# Designing a minibinder against a Paenibacillus DUF4367 domain: a walk through the interface

The target is a DUF4367 domain-containing protein from Paenibacillus, and the sequence here may be only one domain of it. The binder is a 66-residue helical minibinder.

Target sequence: MLKSIALSLSILTHAVFGFSISDDTKIQELRKNITFKLFTPSYFDTATNYEIKIPAQIEKNMPEVKDVIINYFDSKGEYVFGVTQIKSFSFEPRGEQVIINGVKGWYEPYLGKEPTGARLKWIQSGTYLELDTINLSKDSLLRIAKSMKIIK

Starting binder: MLTFEERAELLERVFQHVERIANGEIPIDDVLEAVREERPDITDNDLAFLRVELSKQVDIYRRYRQ

The site is a patch of β-strands with loops at its edges. It mixes greasy residues (F73, Y79, F89, I134) with charged ones (K53, D67, E78, D132), so a binder has to satisfy both. In the starting design, helices 1 and 3 do the work. On helix 1, F4 sits on the target's T13 and F73, and R7 hydrogen-bonds to the backbone of G77. Along helix 3, A48 touches I134, F49 covers F73 and Y79, K56 pairs with D132, I60 rests on P55 and D67, and R63 forms a salt bridge with D67.

The structures are predicted, and each effect on binding is a computed judgement too, taken from how a structure prediction model rated the interface. Nothing here has been measured, so whether any of these designs really binds is unknown. Below, "the baseline" is the best design so far, and a new design replaces it only if it is predicted to bind better.

## Helix 1 and helix 3 on the strands

The first design carries R7Y, E12H, R51I and R63Y. Comment attached to this set: seems to hurt predicted binding, and badly. The baseline stays. R7 and R63 hold G77's backbone and the target's D67, while E12 touches A6 and R51 does little. The model finds no reliable placement for the variant, so there are no new contacts to read. One plausible factor is that tyrosine at 63 has no positive charge to offer D67.

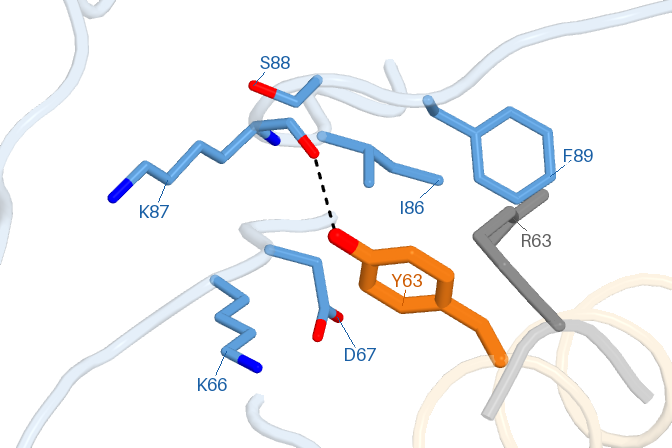
Close-up of R63Y with target residues K66, D67, I86 and F89; the old side chain is gray, the new one orange and the target blue. Throughout, dashed lines are the polar contacts of just the one model drawn; the text counts only contacts that most of the models share.

Next come E12V, K56E and Q66S. The variant binds the target far worse, probably, as the model sees it, so the baseline is unchanged. K56 had been paired with the target's D132, whereas Q66 had no lasting contact. Again the binder isn't placed with any confidence. K56E likely matters, since it sets a negative charge facing an acidic residue, but the three mutations came together.

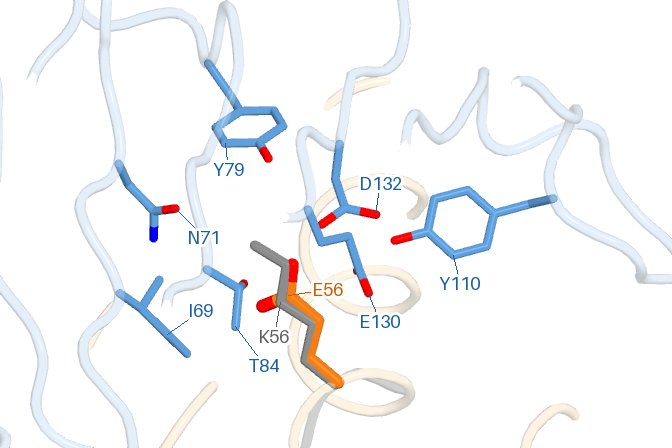
Close-up of K56E, laid onto the earlier design's pose, with target residues I69, T84, E130 and D132.

The third design combines F49V, V52T, E53Q and Y64W. After these mutations, the binder likely binds much more loosely, by prediction, and the baseline holds. F49 had covered the target's F73 and Y79, V52 had touched Y110 and D132, and Y64 had lain on K66 and D67. None of the replacements gets a trustworthy position. Valine is much smaller than phenylalanine and has no ring, which may leave F73 and Y79 poorly covered.

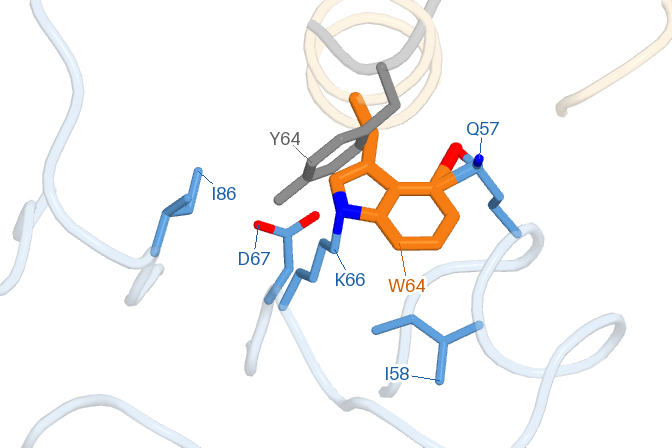
Close-up of Y64W with target residues Q57, I58, K66, D67 and I86.

## The middle of helix 3

Now D29E, V52I and I60A. Comment attached to this set: seems to help predicted binding, by a large margin. All three carry forward into a new baseline. I52 still touches the target's D132 and swaps Y110 for I134. A60 keeps P55 but gives up D67. Nearby, K56 now also covers I69, and Q57 hydrogen-bonds to the backbone of A56. D29 was barely involved, and E29 isn't either. The larger isoleucine probably suits greasy I134, though no variant isolates it.

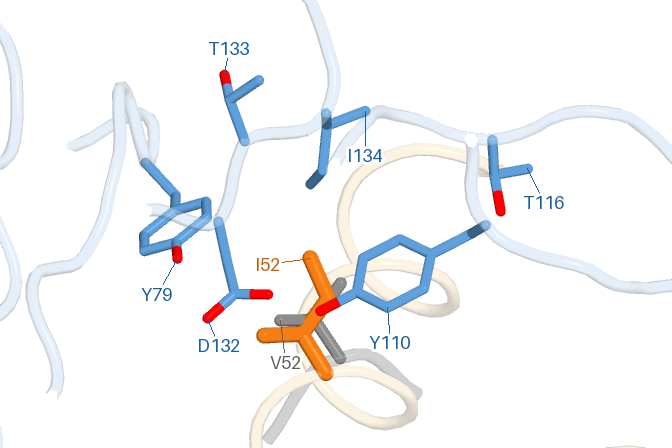
Close-up of V52I with target residues Y79, Y110, D132 and I134.

From this new baseline, the next design makes M1Y, R7T and Y64W. The variant binds the target far worse, probably, in the model's estimate, and isn't kept. In the baseline, Y64 touches I58, M62, K66 and D67 and hydrogen-bonds to D67. W64 keeps only I58 and K66. T7 loses the bond to G77's backbone, Y1 has just a faint touch on E78, and K56 drops its hydrogen bond to T84. The shared thread is probably lost polar contacts, since threonine is far shorter than arginine.

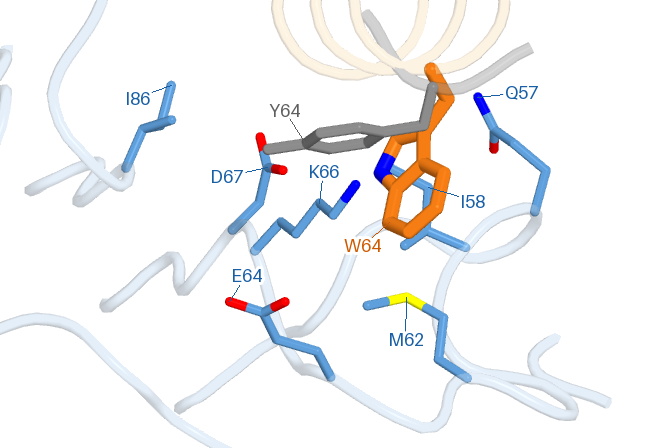
Close-up of Y64W with target residues I58, M62, K66, D67 and I86.

M1E, E53F, Y61R and R63E follow. After these mutations, the binder likely binds much more loosely, on the computed score, and the baseline stands. Before the change, E53 hydrogen-bonds to the target's N71, Y61 covers Q57, and R63 pairs with D67 while lying on I86 and F89. The variant has no dependable pose. R63E would set a negative charge against D67, which likely repels it.

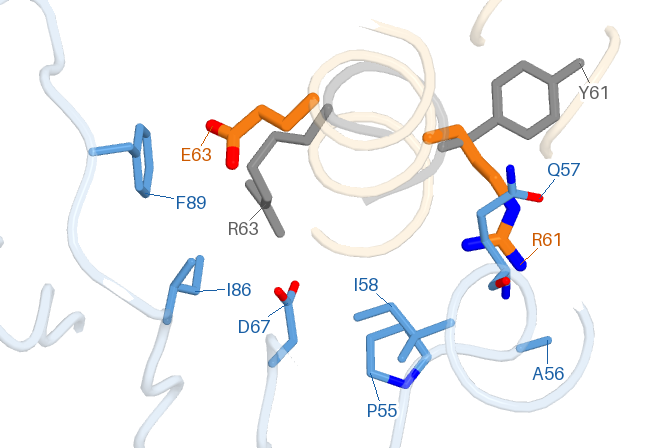
Close-up of R63E and Y61R, laid onto the earlier design's pose, with target residues Q57, I58, D67, I86 and F89.

A quieter-looking set is A48V, Q57G and A60G. Comment attached to it: seems to hurt predicted binding a great deal, so the baseline remains. V48 keeps the target's I134 and adds P115. G57, however, loses both P55 and the bond to A56's backbone, and G60 no longer rests on P55. The whole pose moves as well. Glycine has no side chain to make those contacts, which probably explains part of the loss.

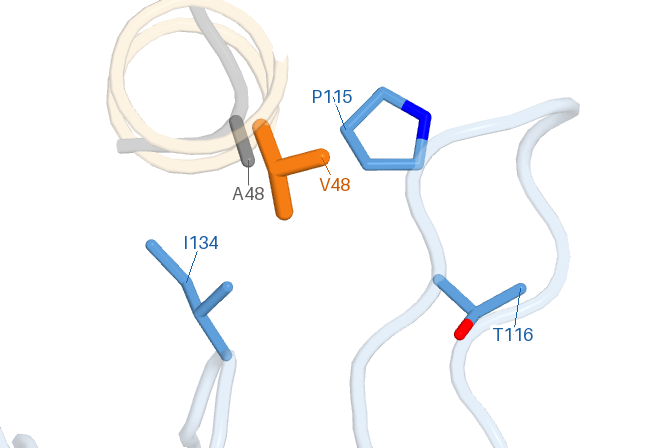
Close-up of A48V with target residues P115, T116 and I134.

## The D67 corner

A48V returns here with R51L, Y61I and R63H. The variant binds the target far worse, probably, according to the model, and the baseline stays put. Yet the interface looks busy. V48 reaches T116 and I134, L51 finds L111, and I61 keeps Q57. H63 still touches I86 and F89 and hydrogen-bonds to D67, though the salt bridge is gone. R7 even picks up a salt bridge with E78. These contacts don't explain so large a drop.

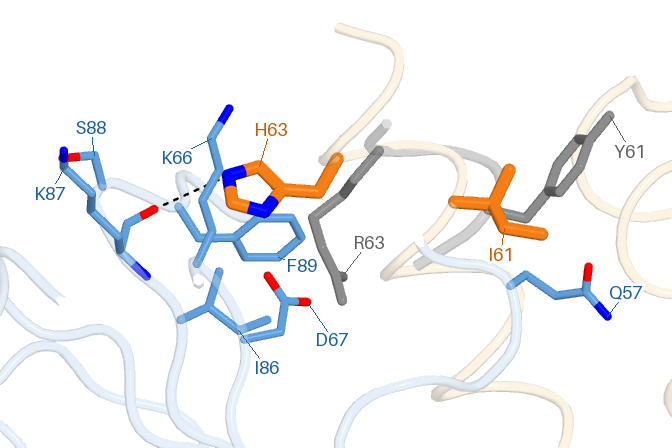
Close-up of R63H and Y61I with target residues Q57, K66, D67, I86 and F89.

The next design has M1P, R13F, E53N and Y61V. After these mutations, the binder likely binds much more loosely, in the prediction, and nothing carries forward. N53 keeps the hydrogen bond to the target's N71. V61 loses Q57, R63 comes off F89, and P1 only grazes K76. K56 gains a salt bridge with E130 but stops packing against D132. Valine is probably too small to cover Q57 as tyrosine did.

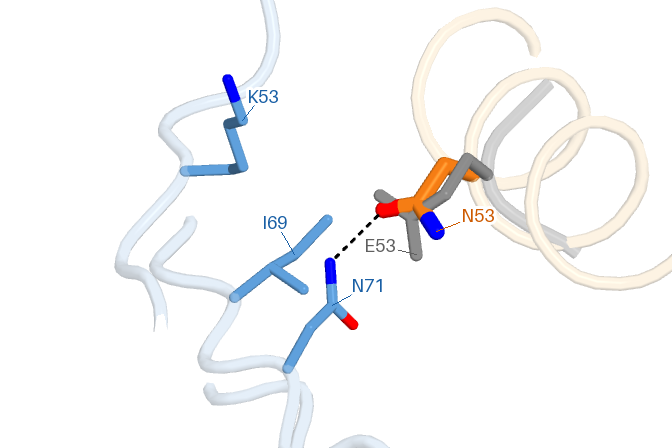
Close-up of E53N with target residues K53, I69 and N71.

Then F4R, R7Y, Y64F and R65Q. Comment attached to this set: seems to hurt predicted binding, plainly, and the baseline is kept. R4 leaves the target's T13, F73 and G77, and Y7 makes no lasting contact. F64 loses D67 and K66 but covers Q57 and M62. The pose shifts, and K56 gains a salt bridge with E130. Phenylalanine lacks tyrosine's hydroxyl, so it likely can't replace the hydrogen bond to D67.

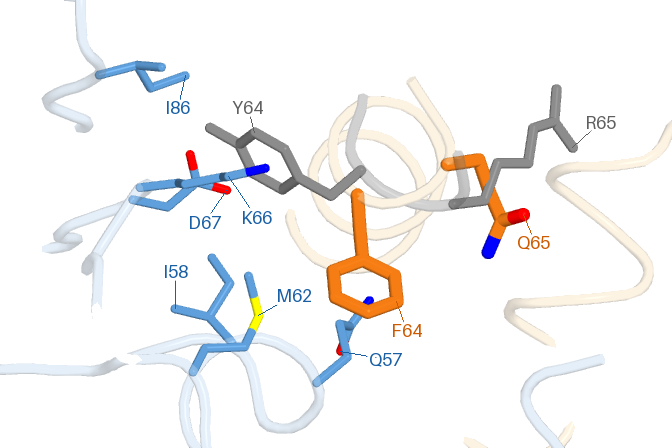
Close-up of Y64F and R65Q with target residues Q57, I58, M62, K66 and D67.

M1I, N45S, R51L and R63I come next. The variant binds the target worse, probably, in the computed ranking, and the baseline carries on. I63 stays on I86 and F89 and adds K66, but its salt bridge with D67 is gone. L51 gains L111, while F49 slips off F73 in a shifted pose. Isoleucine can fill the greasy part of this corner but has no charge for D67, a likely weakness.

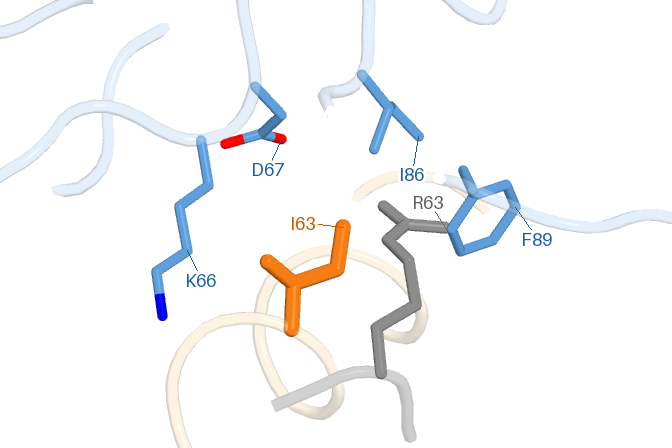
Close-up of R63I with target residues K66, D67, I86 and F89.

R7L, F49Y, R63Y and Y64T make up the following design. After these mutations, the binder likely binds much more loosely, as modelled, and the baseline is untouched. The four baseline residues between them meet G77, F73, Y79, D67 and F89 on the target. With the replacements, no pose can be relied on. Removing two positively charged arginines at once may be a large part of it, but nothing separates the four.

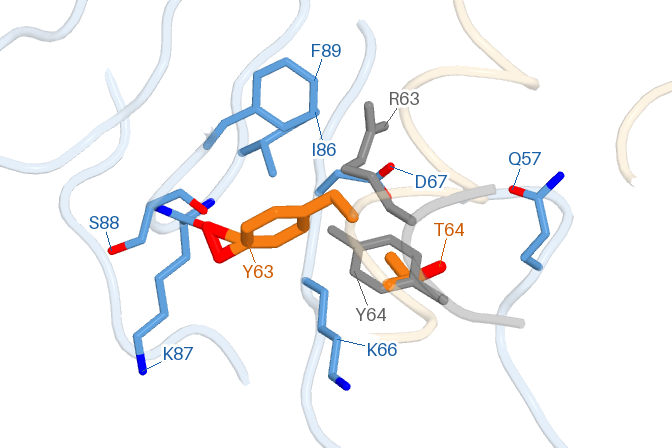
Close-up of R63Y and Y64T with target residues Q57, K66, D67, I86 and F89.

A milder swap at 63 comes with E53H, Y61M and R63K. Comment attached to this set: seems to hurt predicted binding severely, and the baseline stays. E53 had held the target's N71, Y61 had covered Q57, and R63 had paired with D67. The model can't settle on a pose here either. Lysine keeps the positive charge, so loss of charge at 63 can't be the reason, and the contacts offer no other.

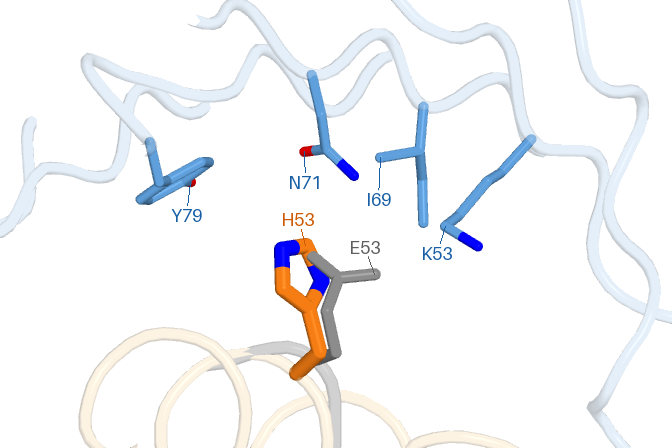
Close-up of E53H with target residues K53, I69, N71 and Y79.

The next set is N45R, R63I and Y64M. The variant binds the target far worse, probably, by the model's account, so it is dropped. R45 gains a lot: a salt bridge with E78, a hydrogen bond to Y79's backbone and packing on I134. Meanwhile, I63 loses the salt bridge with D67, and M64 keeps only a weak touch on I58. Neither isoleucine nor methionine can pair with D67's charge, which probably outweighs the gains at 45.

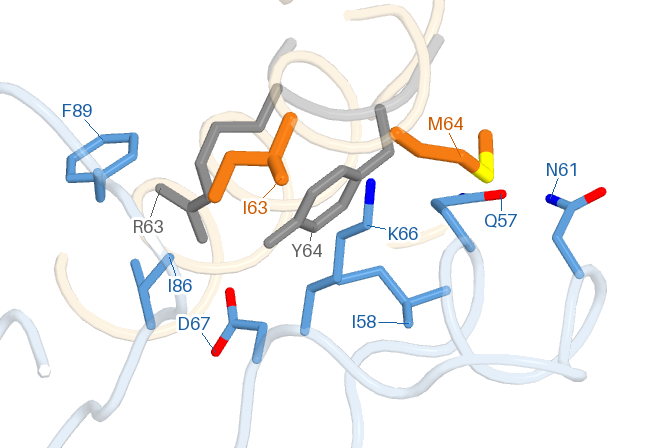
Close-up of Y64M and R63I with target residues I58, K66, D67, I86 and F89.

## The K53 strand and the acidic pair

N45T, A48L and K56W are tried together. After these mutations, the binder likely binds much more loosely, on prediction, and the baseline remains. T45 and L48 both cover the target's I134. W56 spreads over K53, I54, P55, D67 and I69, but it loses the salt bridge with D132 and the hydrogen bond to T84. Tryptophan is neutral, so more surface contact probably doesn't make up for the missing charge.

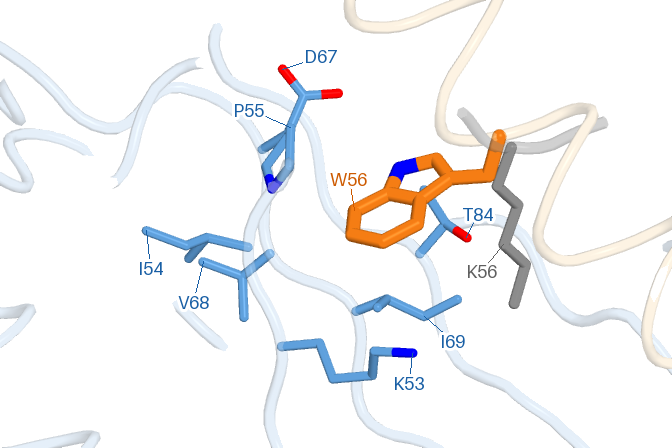
Close-up of K56W with target residues K53, I54, P55, D67, I69 and T84.

Next are M1P, F15D, E53N and Q57E. Comment attached to this set: seems to help predicted binding, clearly. All four join the baseline. F15 had no lasting contact, but D15 forms a salt bridge with the target's K53. E57 forms another while keeping P55 and A56's backbone. N53 still holds N71, and F4 now reaches V16, F17 and G18. Two acids near a lysine is a likely reason, though the mutations aren't separated.

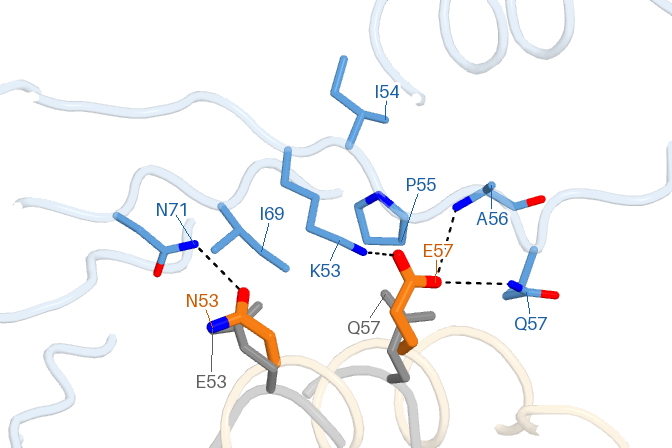
Close-up of Q57E and E53N with target residues K53, P55, A56, I69 and N71.

On that baseline, the next design makes F4P, D15N, Y61L and Y64W. The variant binds the target about equally, probably, as computed, so the baseline doesn't change. P4 loses V16, F17 and G18, N15 loses the salt bridge with K53, and R7 lets go of G77's backbone. L61 keeps Q57. W64 keeps its hydrogen bond to D67 and adds I58, M62 and I86. Tryptophan's larger aromatic surface may offset the losses.

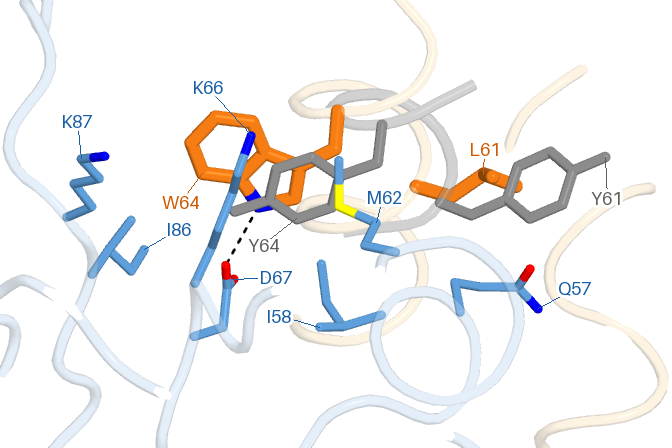
Close-up of Y64W and Y61L with target residues Q57, I58, M62, K66, D67 and I86.

The last design carries R7Y, K56N and Y61S. After these mutations, the binder likely binds much more loosely, in the model's view. In the baseline, R7 pairs with the target's E51, and K56 pairs with E130 and D132. Y7 makes no lasting contact, N56 keeps only I69, S61 hardly meets Q57, and F4 loses its loop contacts as the pose shifts. Losing two positive charges beside acidic residues is the likely reason.

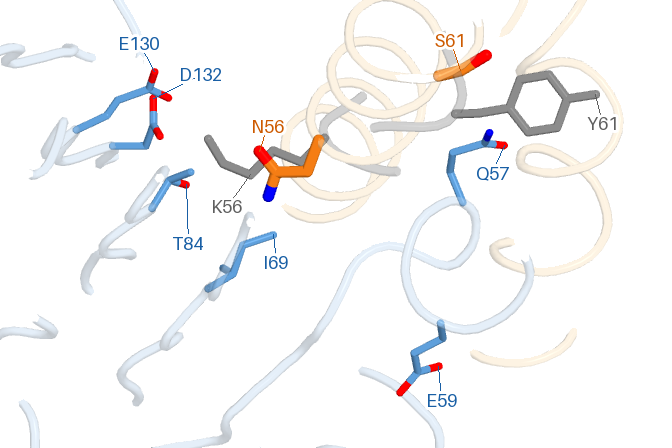
Close-up of K56N and Y61S with target residues Q57, I69, T84, E130 and D132.

The best design overall is therefore the baseline carrying D29E, V52I, I60A, M1P, F15D, E53N and Q57E. It is predicted to bind far better than the start.

Final binder: PLTFEERAELLERVDQHVERIANGEIPIEDVLEAVREERPDITDNDLAFLRINLSKEVDAYRRYRQ

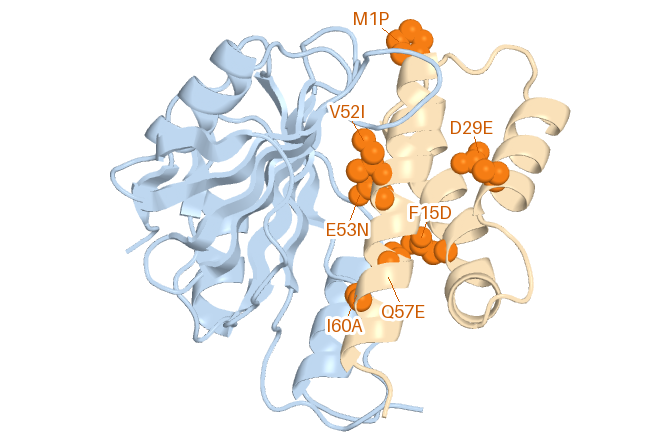
The whole final complex, with the target pale blue, the binder pale orange and the side chains that differ from the start shown as orange spheres.

## What this target wants from a binder

The predictions favor matching charge along the helices while keeping the greasy contacts snug. Nearly every mutation was tested in company, so treat these as leanings.

Positive charge belongs opposite the target's acids. K56 serves D132 and E130, and glutamate, tryptophan and asparagine there all came in much weaker sets. R7 serves E51 and G77's backbone, and no set that replaced it did well. R63 serves D67 and lies on F89. Tyrosine, glutamate, histidine, isoleucine and even lysine all came in weaker sets.

Negative charge suits K53, as with E57 and D15. D15 looks less critical, because a set containing D15N held level.

At 64, the predictions favor an aromatic residue that can also hydrogen-bond to D67. Tyrosine does this, and tryptophan did in the one set that held level. Phenylalanine, threonine and methionine came in weaker sets.

The greasy positions want a good fit. Keep F49 over F73 and Y79, I52 near I134, and small A60 on P55, where glycine lost contact. Leave A48 small: valine and leucine added contacts there, but only in much weaker sets. Asparagine at 53 keeps N71 satisfied.

Above all, avoid acids facing D67 or D132, and avoid trading a salt bridge for bulk. Extra contacts alone didn't reliably mean better predicted binding.